# Tuning a nanobody against a ferredoxin domain

The target is a (2Fe-2S) ferredoxin domain-containing protein from a Planctomycetota bacterium: MTKLVYVCDGGDCAEKGSVELFETLRAKLAEIDPKEQRLRLRKYPCFGGCEHGINITVWPDRVFYSKITANDLDDVVDNIERDAPRIERLCGHVKPDVEEILWQMLDSPY

The starting binder is a nanobody: QVQLVESGGGLVQAGGSLRLSCAASGSISRIYLMGWYRQAPGKQRELVAAIVSNGYTVYADSVKGRFTISRDNAKNTVYLQMNSLKPGDTAVYYCNLIQYEGEDLYLYWGQGTQVTVSS

Modelled complex:
Amino acid sequence: MTKLVYVCDGGDCAEKGSVELFETLRAKLAEIDPKEQRLRLRKYPCFGGCEHGINITVWPDRVFYSKITANDLDDVVDNIERDAPRIERLCGHVKPDVEEILWQMLDSPY
Amino acid sequence: QVQLVESGGGLVQAGGSLRLSCAASGSISRIYLMGWYRQAPGKQRELVAAIVSNGYTVYADSVKGRFTISRDNAKNTVYLQMNSLKPGDTAVYYCNLIQYEGEDLYLYWGQGTQVTVSS
Repeated sequence: MTKLVYVCDGGDCAEKGSVELFETLRAKLAEIDPKEQRLRLRKYPCFGGCEHGINITVWPDRVFYSKITANDLDDVVDNIERDAPRIERLCGHVKPDVEEILWQMLDSPY
Repeated sequence: QVQLVESGGGLVQAGGSLRLSCAASGSISRIYLMGWYRQAPGKQRELVAAIVSNGYTVYADSVKGRFTISRDNAKNTVYLQMNSLKPGDTAVYYCNLIQYEGEDLYLYWGQGTQVTVSS
């Protein structure tokens, strides 16, 4: 099953280095999925929660990680690849109903 | 390009009502979400209410039961009915819109409209 991995690219996230983090994540994902058959990396605009950024989310797993720095990426990639338990220190910073906006976007037919 | 224009703001006494409108124009595609945010002086911009194209709505806890978001899809317009207004609702209210342009998502903001609630 293909997973969609999103990195926020809103203003607060960009100030925290989301552009550089996105490229680092792309390289790490390419090491484990070089043909992008299992993992597709995308960006999403801020609709809330960027003050807790940088955010990385995974669909359909419905994982919403926040306060990401480069030091977290190996754990995040391992979690995505292995379907490991969620990384608790990175969860719960964005309000659940704000997270649900994203899931409603990705679950809807368009 | 998409432009968002808010209207309906103004001065109102506590307990009163206002209805905000936000009309989208320009290169409208598949609108995914429209929403209302507000920013009071010295505070961060906060979500007030949002409505997804499938009808899912979300409200800030501070406005639940008093504010109602709705859409007119034919007019690409979102509304915020604000009842039982309190001085703490005083802020600049901003509309936003997220739409698909191809497979990508794009975010647009309006210029904001002032709401002032006097005691």

The site includes a target helix bearing Asp97, Ile101, Gln104 and Met105, a loop with Pro45 and Phe47, the strand residue Arg42 and the terminal Tyr110. All structures and outcomes here come from computation, with no experiment behind them.

Numbering is sequential along each chain. Residues are the binder's unless marked as the target's. Each mutant is built on and compared with the baseline, the best design so far.

## 1. Ala50→Val + Val58→Leu

In CDR2, Ala50 grazes target Ile101, and Val58 rests on target Asp97 and Ile101. Does this pair make the binder less effective?

Result: No, it is predicted to be about equally effective, so the baseline stays. Val50 now packs against target Ile101, and Leu58 keeps both partners. Extra bulk here seems to fit without helping.

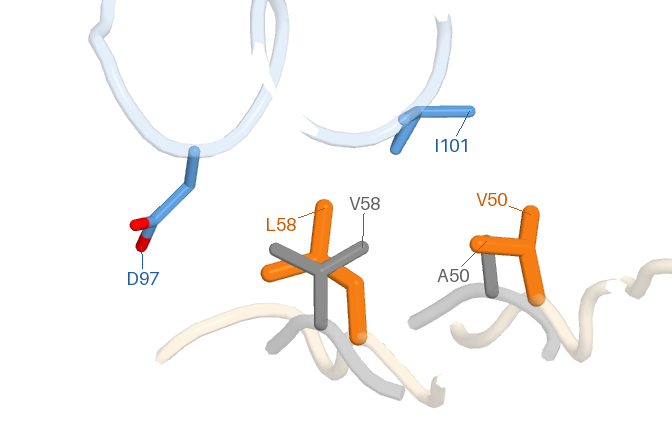
Ala50→Val and Val58→Leu beside target Asp97 and Ile101, with old side chains gray, new ones orange and target residues blue. Here and below, any dashes link polar atoms that lie close in one sampled model; only those that persist from model to model count as bonds in the text.

## 2. Ile31→Val + Tyr32→Phe

In CDR1, Ile31 has no lasting contact. Tyr32 hydrogen-bonds to the backbone of target Ile101 and Met105 and lies against target Gln104 and Met105. Do these changes reduce binding?

Result: No, predicted binding holds, and the baseline stands. Val31 remains unengaged, while Phe32 packs on the same helix without hydrogen bonds, suggesting the hydroxyl is dispensable.

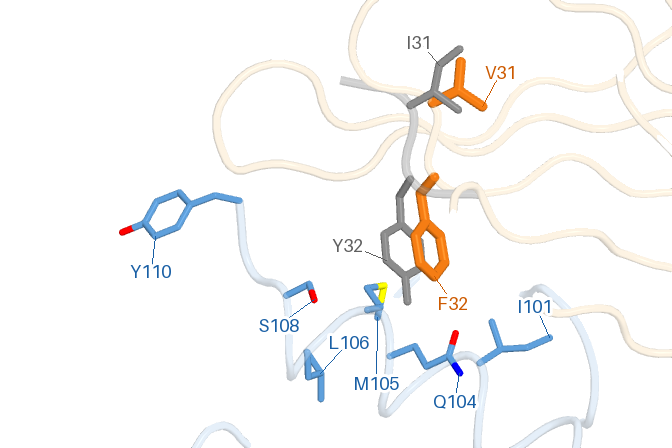
Ile31→Val and Tyr32→Phe near target Ile101, Gln104 and Met105.

## 3. Ser53→Asn + Leu105→Gly

Ser53 in CDR2 brushes target Tyr110, and Leu105 in CDR3 sits on target Pro45 and Met105. With only these differences, would binding remain the same?

Result: Yes, roughly, in the model; neither change is kept. Asn53 just reaches target Ser108, and Gly105 scarcely meets target Pro45. Val52 gains contact with target Met105, perhaps offsetting the missing leucine.

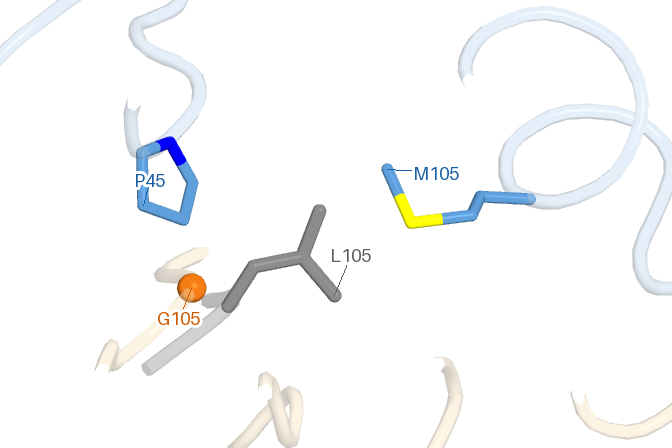
Leu105→Gly beside target Pro45 and Met105.

## 4. Tyr32→Phe + Leu105→Glu

Both original residues touch target Met105, and Leu105 also covers target Pro45. Before this mutant goes on the order sheet, does it hurt binding?

Result: Yes, predicted binding suffers, and the mutant is dropped. No reliable bound structure emerges. Since Phe32 is tolerated in mutant 2, the likelier cause is glutamate's charge on a nonpolar patch.

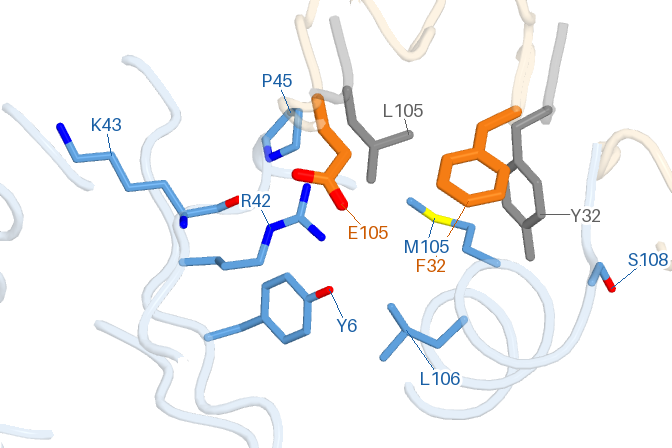
Tyr32→Phe and Leu105→Glu near target Tyr6, Pro45 and Met105.

## 5. Ser53→Asn + Leu105→Phe

Again, Ser53 skims target Tyr110, and Leu105 contacts target Pro45 and Met105. Would this pair count as affinity-maturing?

Result: Yes, predicted affinity rises, and this becomes the baseline. Phe105 retains leucine's partners and adds target Tyr6 and Leu106. Asn53 hydrogen-bonds to target Ser108 and leans on target Tyr110. Mutant 3 differs only by having glycine at 105, so the ring matters, probably by filling a hydrophobic hollow. Asn53 may also contribute.

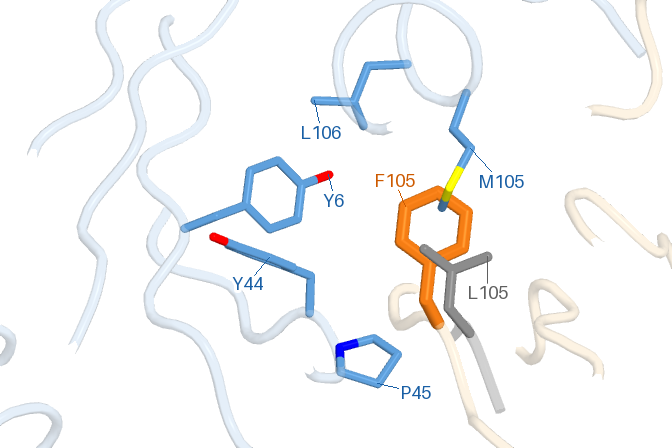
Leu105→Phe among target Tyr6, Pro45, Met105 and Leu106.

## 6. Arg30→Val + Phe105→Leu

Arg30 in CDR1 lies against target Tyr110, while Phe105 spans target Tyr6, Pro45, Met105 and Leu106. Is binding gained or reduced?

Result: Reduced, by prediction, so the baseline stays. Val30 hardly reaches target Tyr110, and Leu105 keeps only target Pro45. Tyr56 also loses a hydrogen bond to the backbone of target Asp97. An underfilled hollow is a plausible cause, though neither change is isolated.

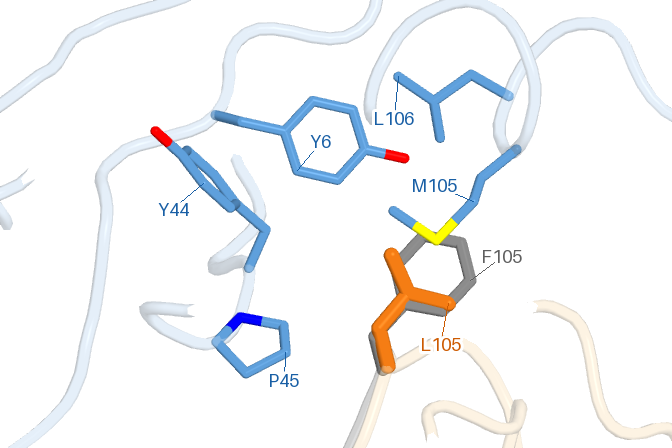
Phe105→Leu among target Tyr6, Pro45, Met105 and Leu106.

## 7. Arg30→Val + Tyr32→Gly

Both residues pack against target Tyr110, and Tyr32 also meets target Met105. Does this pair make the binder less effective?

Result: No, it is modelled as about equally effective and is not adopted. Both positions retain only glancing contacts, and Asn53 lets go of target Ser108 and Tyr110, while Phe105 gains target Tyr44. The target's tail appears optional, which points toward Phe105→Leu as the cost in mutant 6.

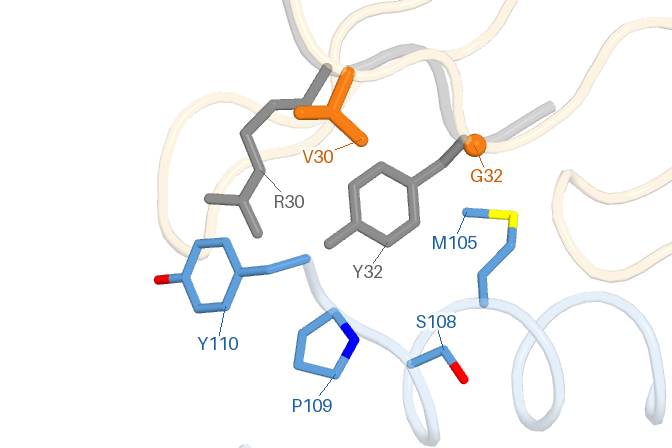
Arg30→Val and Tyr32→Gly near target Met105 and Tyr110.

## 8. Asp104→Glu + Phe105→Leu

Asp104 in CDR3 lightly touches target Arg42 and Lys43, and Phe105 occupies the hollow by target Pro45. Do these changes reduce binding?

Result: Yes, they reduce predicted binding and are discarded. Glu104 finds no stable partner, and Leu105 loses target Tyr6 and Leu106. Leu33 and Val52 also slip off target Met105. Losing the ring is again the suspect.

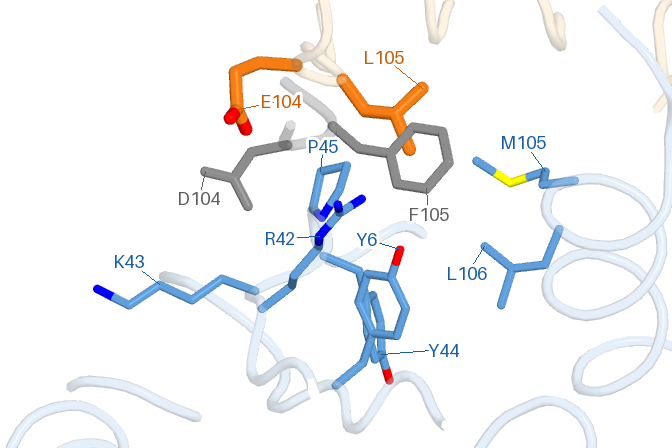
Asp104→Glu and Phe105→Leu near target Tyr6, Arg42, Lys43 and Pro45.

## 9. Asn54→Phe + Phe105→Leu

Asn54 in CDR2 hydrogen-bonds to target Gln104, and Phe105 bridges target Tyr6, Pro45, Met105 and Leu106. With only these differences, would binding remain the same?

Result: No, it is predicted to fall sharply, and the baseline stands. The model finds no dependable docking arrangement, so contacts cannot explain the size of the drop.

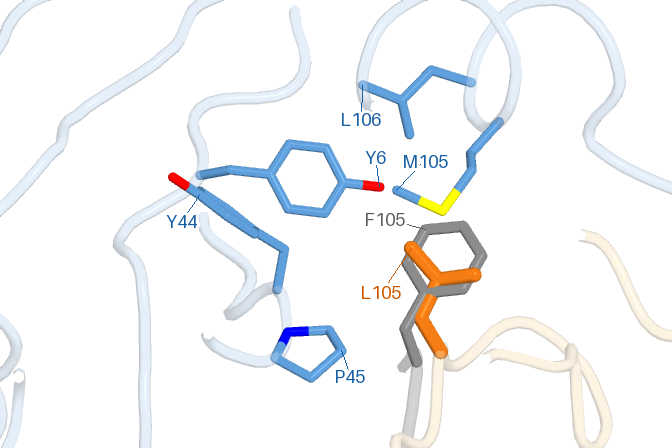
Phe105→Leu with target Tyr6, Pro45, Met105 and Leu106.

## 10. Arg30→His + Asn53→Gly

Both residues rest on target Tyr110, and Asn53 hydrogen-bonds to target Ser108. Before ordering this mutant, should we expect it to hurt binding?

Result: Yes, computed binding suffers, so it is set aside. His30 grazes target Pro109, Gly53 disengages, and Glu103 stops packing against target Arg42. Mutant 7 sheds similar tail contacts harmlessly, so those losses explain little. Glycine may loosen CDR2.

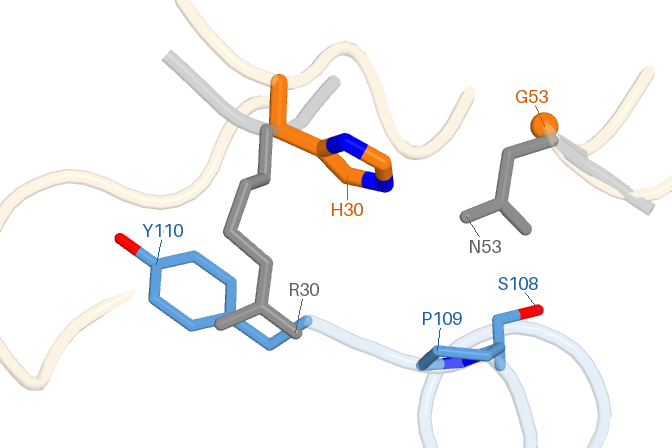
Arg30→His and Asn53→Gly near target Ser108, Pro109 and Tyr110.

## 11. Val52→Thr + Asn54→Phe

In CDR2, Val52 packs against target Gln104 and Met105, and Asn54 hydrogen-bonds to that glutamine. Would this pair count as affinity-maturing?

Result: Yes, predicted affinity improves, giving a new baseline. Thr52 only skims the helix, while Phe54 settles on target Ser108. Ile31 gains target Met105 and Ser108, and Leu33 gains target Phe47, although Tyr32 loses packing and Tyr37 a hydrogen bond.

The gain may come from this repacking, and neither change can claim it alone. Phe54 also appears in mutant 9, so its effect seems to depend on its companions.

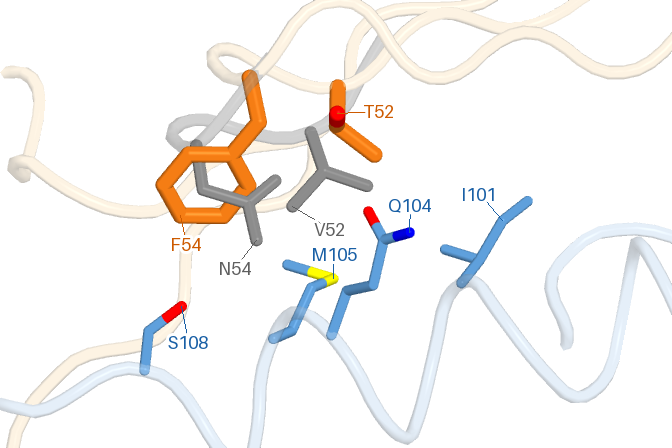
Val52→Thr and Asn54→Phe near target Ile101, Gln104 and Ser108.

## 12. Leu33→Ile + Tyr56→Phe

Leu33 in CDR1 touches target Phe47, Ile101 and Met105. Tyr56 in CDR2 lies along target Asp97, Glu100, Ile101 and Gln104, hydrogen-bonding to the aspartate's backbone. Is binding gained or reduced?

Result: Greatly reduced, in the prediction, so the baseline stays. Ile33 loses target Phe47, and framework Leu47 leaves target Gly48. Phe56 keeps its packing but lacks the hydrogen bond. Isoleucine's different branching, the missing hydroxyl or both could be responsible.

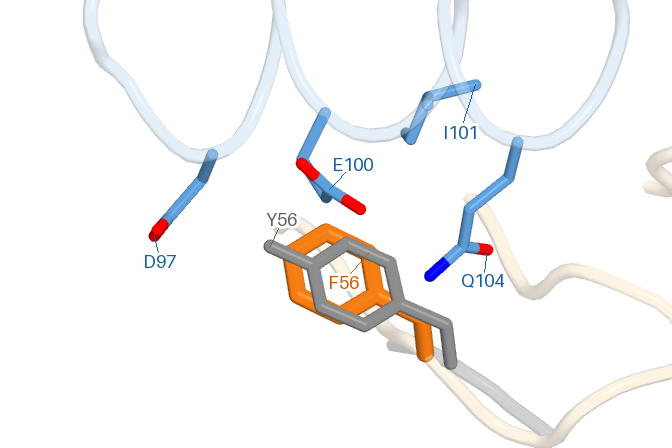
Tyr56→Phe along target Asp97, Glu100, Ile101 and Gln104.

## 13. Tyr56→Ser + Glu103→Leu

Tyr56 covers the target helix. Glu103 in CDR3 forms salt bridges with target Arg40 and Arg42, packs against target Leu4, and hydrogen-bonds through its backbone to target Tyr6. Does this pair make the binder less effective?

Result: No, predicted effectiveness is similar, and the baseline remains. Ser56 hydrogen-bonds to target Gln104. Leu103 keeps the backbone bond and rests on target Leu4 and Arg42. Tyr56's ring and its bond to target Asp97 thus seem replaceable, raising suspicion of Ile33 in mutant 12, though a hydroxyl at 56 may still matter.

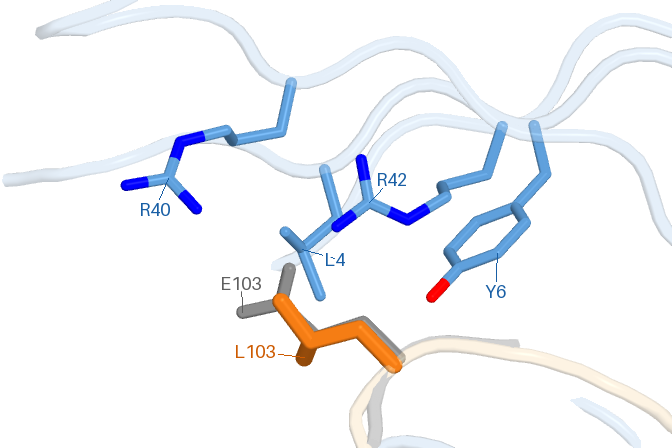
Glu103→Leu beside target Leu4, Tyr6, Arg40 and Arg42.

## 14. Tyr59→Glu + Glu103→Leu

The backbone of Tyr59 in CDR2 hydrogen-bonds to target Lys95, and Glu103 pairs with the two target arginines. Do these changes reduce binding?

Result: No, modelled binding holds; neither is kept. Glu59 makes only faint contact with target Lys95, despite their opposite charges. Leu103 again retains target Leu4 and Tyr6, suggesting the salt bridges add little.

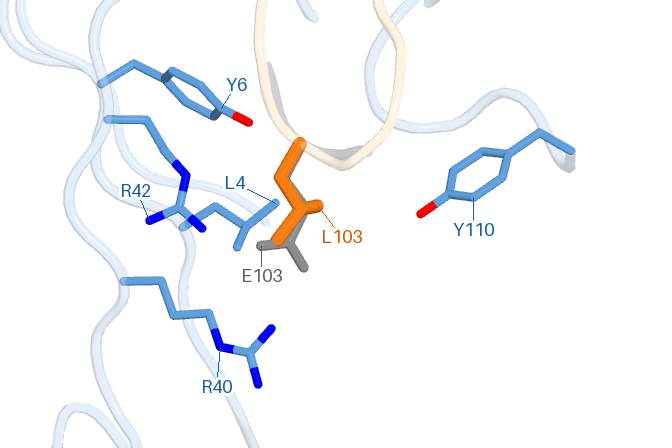
Glu103→Leu near target Leu4, Tyr6, Arg40 and Arg42.

## 15. Tyr100→Lys + Glu103→Thr

Tyr100 in CDR3 hydrogen-bonds to target Tyr6 and lies on target Met105 and Leu106. Glu103 contacts target Leu4, Tyr6, Arg40 and Arg42. With only these differences, would binding remain the same?

Result: Yes, it is expected to stay about level, leaving the baseline in place. Lys100 preserves the packing, probably through its long hydrocarbon stem. Thr103 keeps target Leu4 and Tyr6 and hydrogen-bonds to target Arg42.

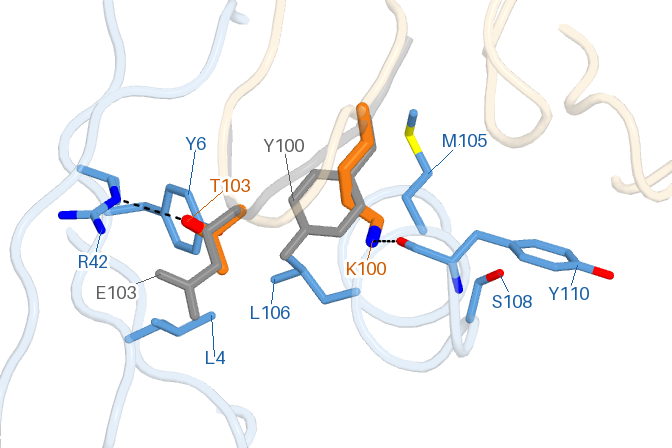
Tyr100→Lys and Glu103→Thr near target Tyr6, Arg42, Met105 and Leu106.

## 16. Tyr32→Asp + Glu103→Lys

Tyr32 now only brushes target Met105, while Glu103 faces target Arg40 and Arg42. Before this goes on the order sheet, does it hurt binding?

Result: No, it is predicted to be essentially neutral and is not adopted. Asp32 stays peripheral. Lys103 packs against target Leu4, Arg42 and Trp59, keeps the backbone bond to target Tyr6, and hydrogen-bonds to the backbone of target Leu106. These contacts may compensate for the reversed charge.

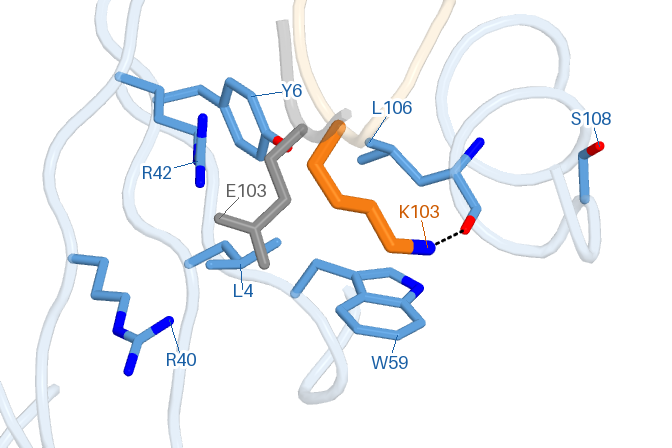
Glu103→Lys among target Leu4, Tyr6, Arg42, Trp59 and Leu106.

## What this target wants

The best design is mutant 11, carrying Val52→Thr + Ser53→Asn + Asn54→Phe + Leu105→Phe: QVQLVESGGGLVQAGGSLRLSCAASGSISRIYLMGWYRQAPGKQRELVAAITNFGYTVYADSVKGRFTISRDNAKNTVYLQMNSLKPGDTAVYYCNLIQYEGEDFYLYWGQGTQVTVSS

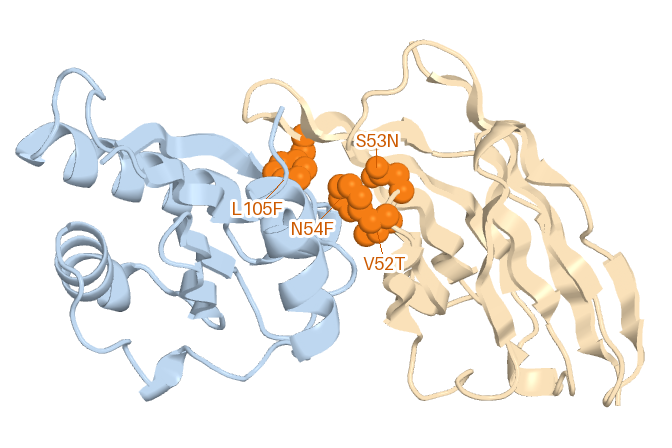
The final complex, with the target pale blue, the binder pale orange and the changed side chains as orange spheres.

Its predicted binding is far better than the start's, though the modelled interface is only moderately certain.

The predictions favor an aromatic ring at binder position 105, among target Tyr6, Tyr44, Pro45, Phe47, Leu102, Met105 and Leu106. They also favor Leu33 bridging target Phe47 and the helix, and Thr52 with Phe54 alongside Asn53. Ile98 and Val58 supply further nonpolar packing. At 56, both tolerated side chains, tyrosine and serine, carry a hydroxyl.

Position 103 accepts acidic, basic, polar and nonpolar side chains, always keeping its backbone bond to target Tyr6 and its packing on target Leu4. Position 32 is similarly permissive.

The predictions argue against glutamate at 105 or a return to leucine there, against Ile33 with Phe56, and against His30 with Gly53. Because every mutant pairs two changes, these preferences are inferences, but overall they favor well-fitted hydrophobic packing over charge pairing at the rim.